The starting design was a 119-residue nanobody that sat with its CDR2 against one loop of the target, a DUF951 domain-containing protein from Bacillota, and its CDR3 reaching past another loop onto the strands.

Target sequence: MLLKRKKNKSGGENSMADFIRYHTGDTVQLKKAHPCGSDEWEVMRTGVDFIIICKGCGHRVMVPRPKFEKSVKKILQRAEKES

Starting nanobody: QVQLQESGGGLVQAGGSLRLSCAASGITFSGNLLAWYRQTPGKQRERIAIISDTGNTKYVDSVKGRFTISRDDAKNTMYLQMNSLIPEDTAVYYCNLAVGSGLDYEDFWGRGTQVTVSS

The predicted pose of the binder on its target:
Amino acid sequence: MLLKRKKNKSGGENSMADFIRYHTGDTVQLKKAHPCGSDEWEVMRTGVDFIIICKGCGHRVMVPRPKFEKSVKKILQRAEKES
Amino acid sequence: QVQLQESGGGLVQAGGSLRLSCAASGITFSGNLLAWYRQTPGKQRERIAIISDTGNTKYVDSVKGRFTISRDDAKNTMYLQMNSLIPEDTAVYYCNLAVGSGLDYEDFWGRGTQVTVSS
């Protein structure tokens, strides 16, 4: 599910209105390729720190959320909702 | 200080084999991506094989099936087995270590070893 909530309510500000929501299992393309040549990563954990795995070679990194979010070029595939 | 040292290069007849090694000091291979590059005069240095920290390998088409990259992290050493060599494989071969800090990477290079394949 792609979450693009632009406006929520005013008040608190900013963070509620404009963030992109990422979920475990999402595949993202990063702006810079991993040295293995792949730029596609799977999200393994969300939160204040993200854990992501390079789909080209399986390399795992932990990266702070702000840095992760700045590094994403686009979401390629959302995790399937379990039904 | 980080040092990478290649060995195993030399002169070999076409159809022959060589095994290159790269040993590191001052830094560990474990957890990092390793690669072999080669360069011929007048051309850009080309990455020919990579091996990830998880053991996944990739090769350029020109060496696929003939070259095998491997790593022994306990010995802090990487290898390139080169079989069925042809004169076009003549080049200086370089060991490469890519060390990650989050999503940023730093490359370390060896000095290179000459491989010459005579016809």

With each chain numbered sequentially, rather than by an antibody scheme, the target's H34, P35 and C36 formed a loop surrounded by binder residues L33, R47, I50, A98 and Y105. In CDR2, S52, T54 and N56 hydrogen-bonded to the backbone of target C57, and D53 to target H59. In CDR3, L103 lay against the target's L30, W41 and V63, while D104 formed salt bridges with its K32 and K67. All structures and outcomes here were computed, with a prediction model's score standing in for an assay.

Round 1 tried K58Y in CDR2 and gave a large predicted loss. The lysine had only grazed target C36 and G56, and with tyrosine the nanobody could not be placed reliably. A rigid ring may fit poorly where a flexible chain approached these loops.

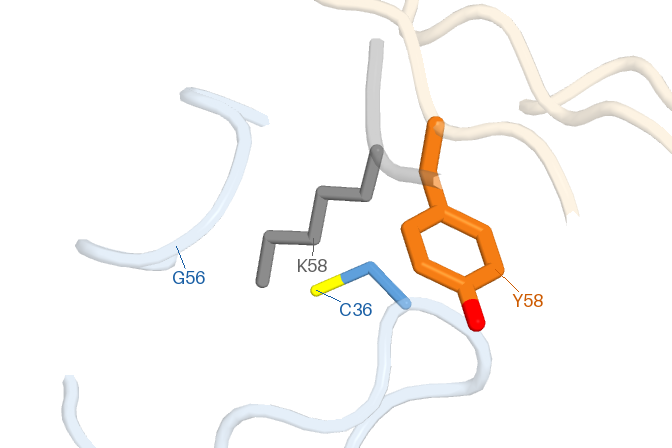
The K58Y site beside target C36 and G56, with the old side chain gray, the new one orange and target residues blue. Dashes in these pictures mark polar contacts in a single prediction; the text counts only contacts that most of the models share.

In round 2, G102S in CDR3 left predicted binding essentially unchanged. The glycine had brushed target V61, whereas the serine made a backbone hydrogen bond to target K67. Binder L103 picked up target I52, but binder L33 lost target C36, so the changes may have cancelled. The mutation was not kept.

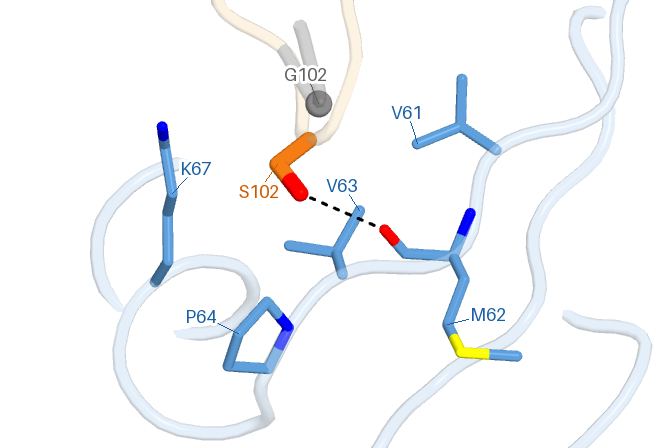
G102S with target V61, M62, V63, P64 and K67.

N56T, in round 3, was predicted to be helpful and became the baseline. This CDR2 asparagine had both leaned on target C57 and hydrogen-bonded to its backbone, while the threonine kept only the packing in this model. The contacts do not explain the gain, though a branched, less mobile side chain might steady the loop.

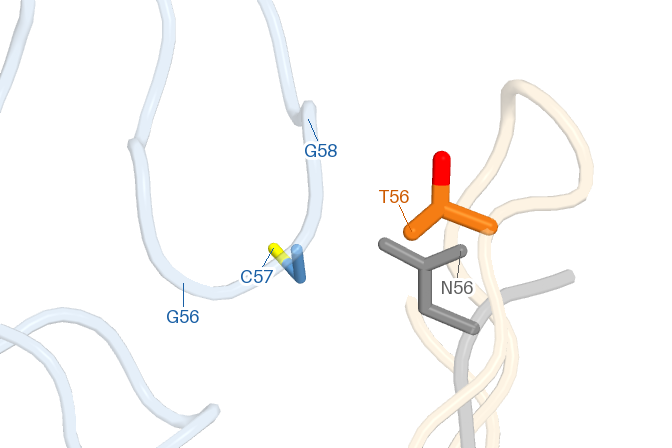
N56T beside target G56, C57 and G58.

Round 4 combined T54V+A98K+G100F and came out about level by the score, so the baseline stayed. In CDR2, valine rested on target G58, where threonine had by now only skimmed C57 and G58. In CDR3, lysine took over alanine's contact with target P35, and phenylalanine reached target H34, P35 and H59 from a position with no stable partner before. A broader interface was evidently not enough.

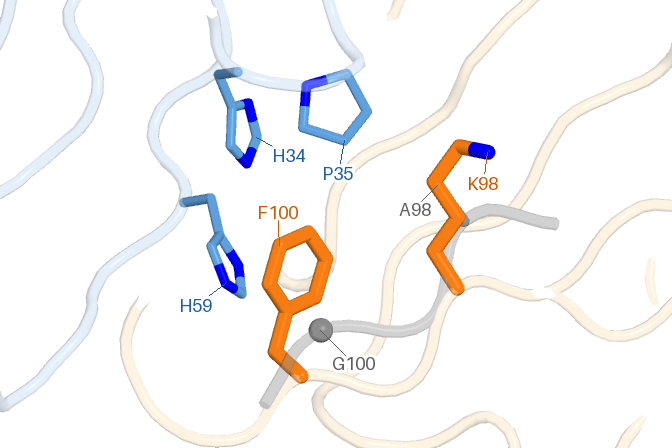
G100F and A98K with target H34, P35 and H59.

Predicted binding was sharply reduced by Y105Q in round 5. The CDR3 tyrosine had covered target H34 and P35, and the glutamine variant gave no trustworthy arrangement of the complex. Aromatic rings stack well on proline and histidine, and a flexible amide probably could not supply that flat surface.

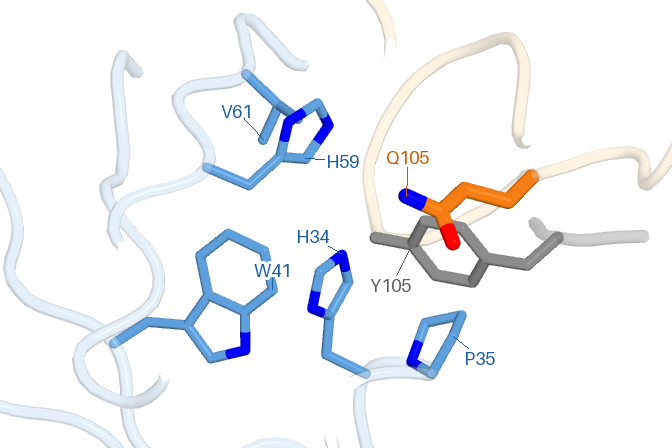
The Y105Q site with target H34, P35, W41, H59 and V61.

Round 6 tested T54V alone, which was predicted to be harmless but was not adopted. Replacing the hydroxyl with a methyl again turned a glancing contact with target C57 and G58 into packing against G58. The side chains are nearly the same shape, and in this background either seemed to serve.

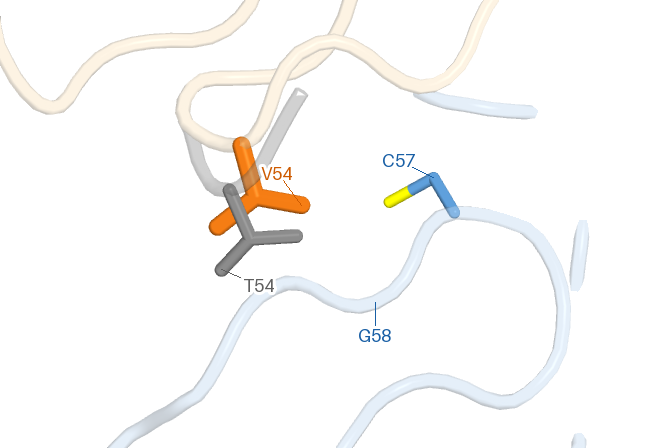
T54V next to target C57 and G58.

K58S was inferior by the score in round 7. In the baseline carrying N56T, the lysine lay against target G56 and hydrogen-bonded to its backbone, while serine made no lasting contact. It was presumably too short to span the gap.

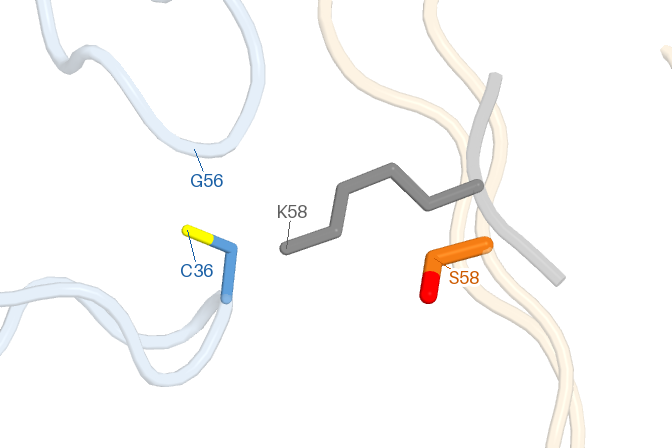
K58S with target C36 and G56.

Round 8 brought A98K+V99F+G100F and a predicted gain, and all three mutations joined N56T in the baseline. As before, binder K98 retained the contact with target P35, and F100 laid a ring against target H34, P35 and H59, a surface glycine could not offer. Binder position 99 had no consistent contact as either valine or phenylalanine. The contrast with round 4 hints that F99 mattered indirectly, perhaps by shaping CDR3, but this round alone could not apportion the credit.

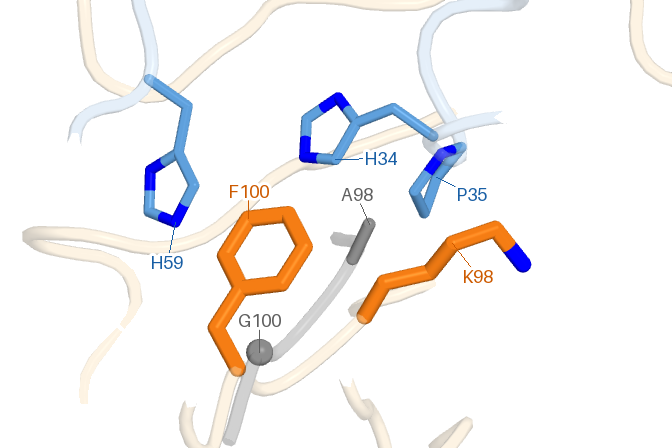
G100F and A98K against target H34, P35 and H59.

In round 9, D104Y was predicted to be harmful. The CDR3 aspartate had formed a salt bridge with K67 on a target helix, and tyrosine scarcely reached that lysine. Losing the complementary charge is the simplest explanation.

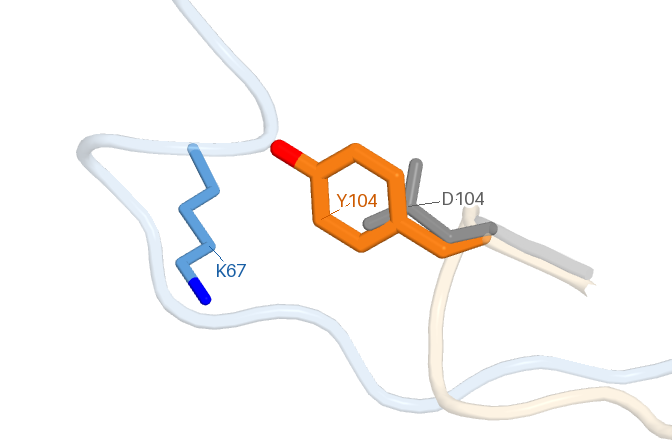
D104Y and target K67.

D53H followed in round 10 and was far inferior by the score. The aspartate had hydrogen-bonded to target H59 as well as touching it, whereas histidine only packed against target H59 and R60. Binder T54 also lost its hydrogen bond to the target C57 backbone, which had reappeared in this baseline. A small acid probably suits a histidine and arginine neighbourhood better than another ring does.

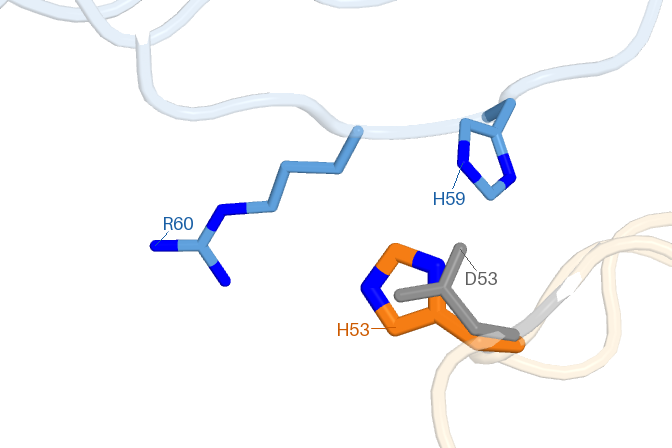
D53H with target H59 and R60, the old binder laid onto the new pose.

Round 11, G31S+T54L+K58L, reduced predicted binding. In CDR1, serine made a backbone hydrogen bond to target H59, which glycine had hardly met. However, the leucines gave up the bonds from binder T54 and K58 to the backbones of target C57 and C36, leaving only faint contact with target G58 and C36. Binder L33 gained packing on target H59 as binder D53 lost its hydrogen bond there. The polar losses may have outweighed the additions, though no single mutation can be blamed.

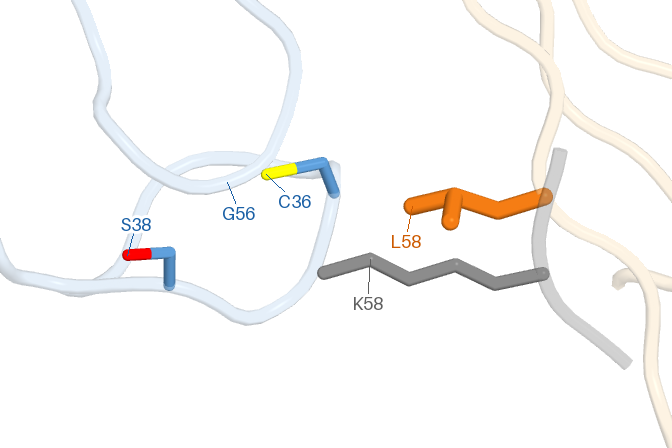
K58L near target C36, S38 and G56.

With G31K+L33P+T56V, round 12 produced a large predicted loss. Lysine, like glycine, was marginal to target H59. Proline abandoned leucine's packing on target P35 and C36 and just grazed H34, while valine stayed on target C57 without the backbone hydrogen bond that threonine made in this baseline. The whole nanobody shifted: its I50 moved from target C36 to P35, its K58 settled against C36, and its S52 lost the bond to C57. Proline may have distorted CDR1, but its effect was not isolated.

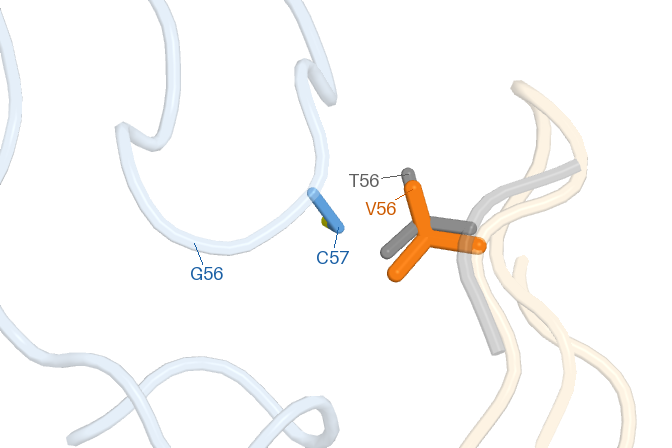
T56V beside target G56 and C57.

In round 13, L33I+D53E+S101E was predicted to be very harmful. Isoleucine lay on target H59 instead of P35 and C36, and binder I50 also let go of C36. Glutamate at binder position 53 kept the hydrogen bond to target H59 but not the packing, and position 101 in CDR3 remained without a regular partner. A looser fit around the target's proline loop is plausible, although any of the three mutations could have contributed.

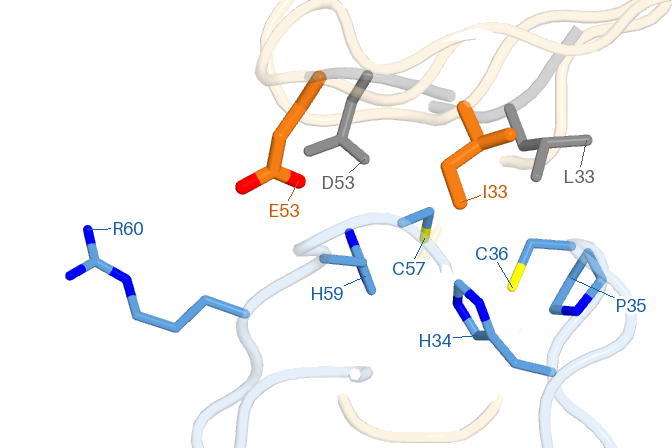
L33I and D53E with target H34, P35, C36, C57, H59 and R60.

L103Y greatly reduced predicted binding in round 14. The leucine had nestled among target L30, W41, V61, V63 and K67. Tyrosine kept L30 and W41 and added packing and a backbone hydrogen bond at target K32, but lost both valines and K67. This largely hydrophobic patch seems to suit a compact aliphatic group, and a new polar bond apparently could not compensate for the poorer fit.

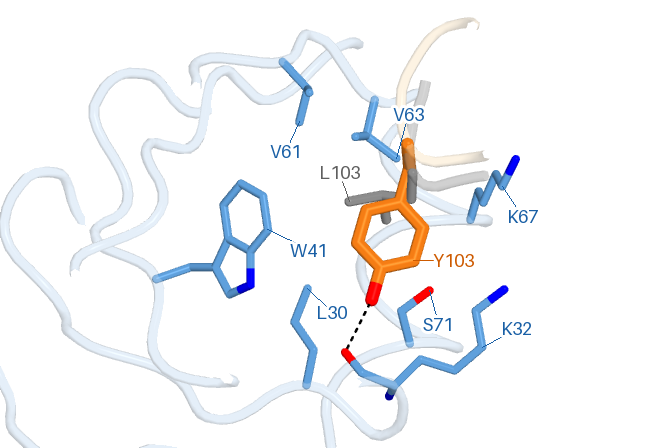
L103Y among target L30, K32, W41, V61, V63, K67 and S71.

Round 15 tried T56A, for a predicted loss. Alanine still touched target C57, but threonine's hydrogen bond to that backbone was gone. Meanwhile binder L33 gained target H59, and binder I50 traded target C36 for P35. Together with round 3, this suggests that the position prefers a side chain that is both compact and polar.

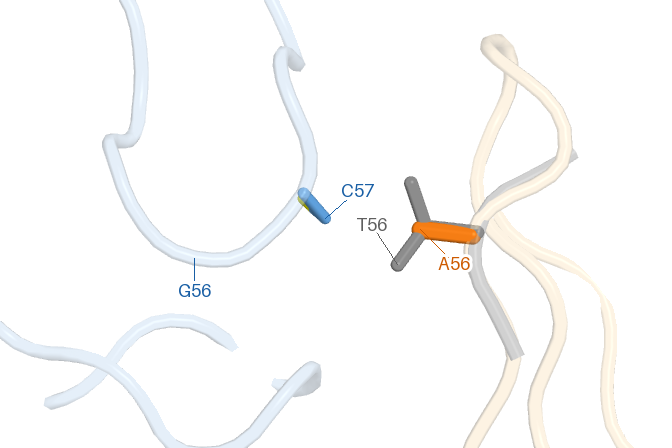
T56A with target G56 and C57.

Y105K, in round 16, was much inferior by the score. Lysine packed against target P35 as tyrosine had, and binder L33 and I50 rearranged as in the previous round. Those contacts hardly account for so large a drop. Since glutamine also fared badly here, the likely requirement is the broad face of the ring.

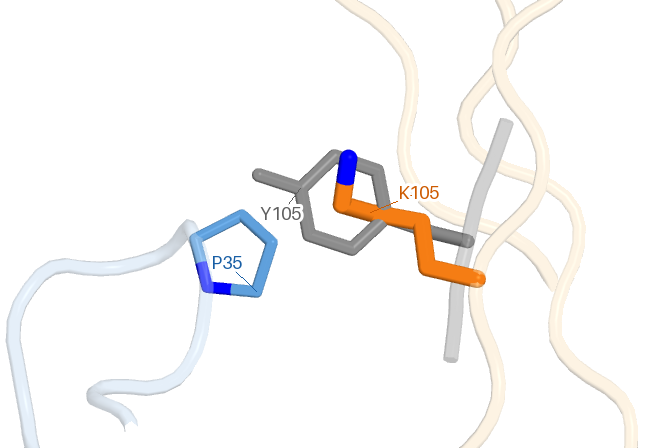
Y105K beside target P35.

Round 17 returned to T54V, and this time predicted binding improved, so the valine entered the baseline. It kept threonine's packing on target G58 while giving up the hydrogen bond to the C57 backbone. Binder L33 gained target H59 and binder I50 moved from target C36 to P35, but the same shifts had accompanied losses in rounds 15 and 16, so they are no sufficient explanation. Because T54V was neutral in round 6, its value seems to have depended on the altered CDR3. This design also differed from that of round 4 only by V99F, which supports an indirect role for that phenylalanine.

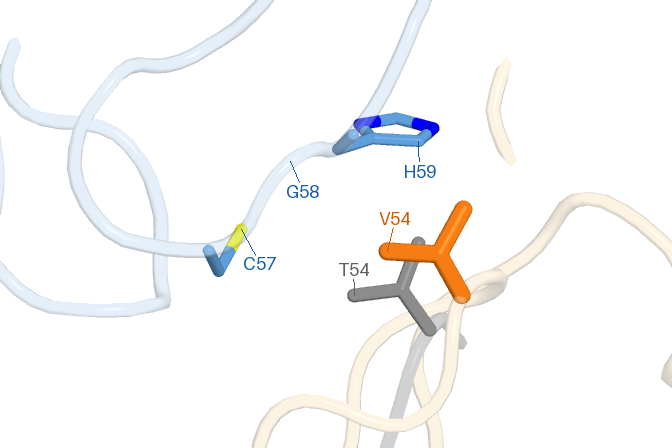
T54V with target C57, G58 and H59.

In round 18, L33A caused a large predicted loss. The CDR1 leucine had spanned target H34, P35 and H59, whereas alanine held no persistent contact, and binder L103 also slipped off target V61. Shortening the side chain probably left a hollow in the middle of the interface.

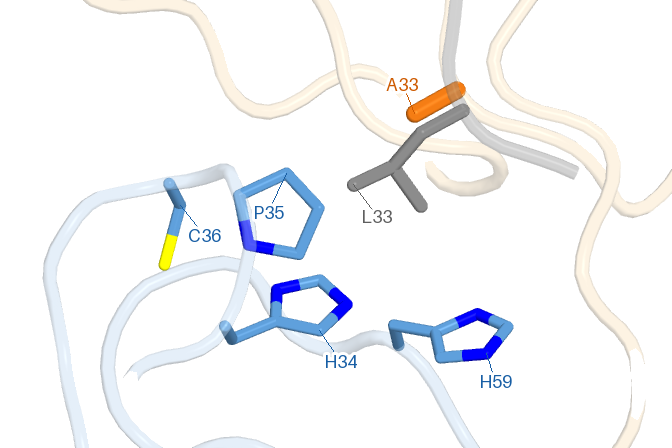
L33A with target H34, P35, C36 and H59.

The best design was therefore that of round 17, carrying T54V+N56T+A98K+V99F+G100F. It was far superior to the start by the score, and its interface was predicted with confidence.

Final nanobody: QVQLQESGGGLVQAGGSLRLSCAASGITFSGNLLAWYRQTPGKQRERIAIISDVGTTKYVDSVKGRFTISRDDAKNTMYLQMNSLIPEDTAVYYCNLKFFSGLDYEDFWGRGTQVTVSS

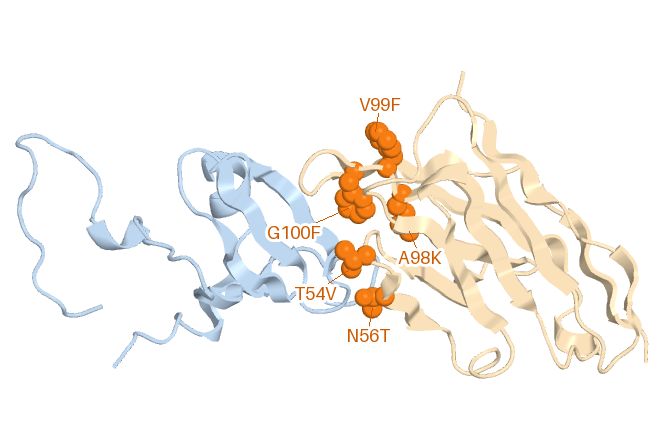
The whole final complex, with the target pale blue, the binder pale orange and side chains that differ from the start as orange spheres.

For this target, the predictions favor a binder that encloses the loop around target P35 in nonpolar surface, with leucine at binder position 33 and an aromatic ring at 105, alongside I50 and a backbone hydrogen bond from R47. They favor leucine at binder position 103 for the patch around target W41, and aspartates at 53 and 104 facing target H59 and K67. In CDR2, they favor a small polar threonine at 56, which joins S52 on the target C57 backbone, and a long lysine at 58 that can reach the target's main chain. Binder K98, F99 and F100 are best taken together, and valine at 54 was a predicted gain only in their company. The changes to avoid are shrinking binder residues 33, 56 or 58, removing the ring at 105, and putting rings at 53, 58, 103 or 104, even where they offer a new contact.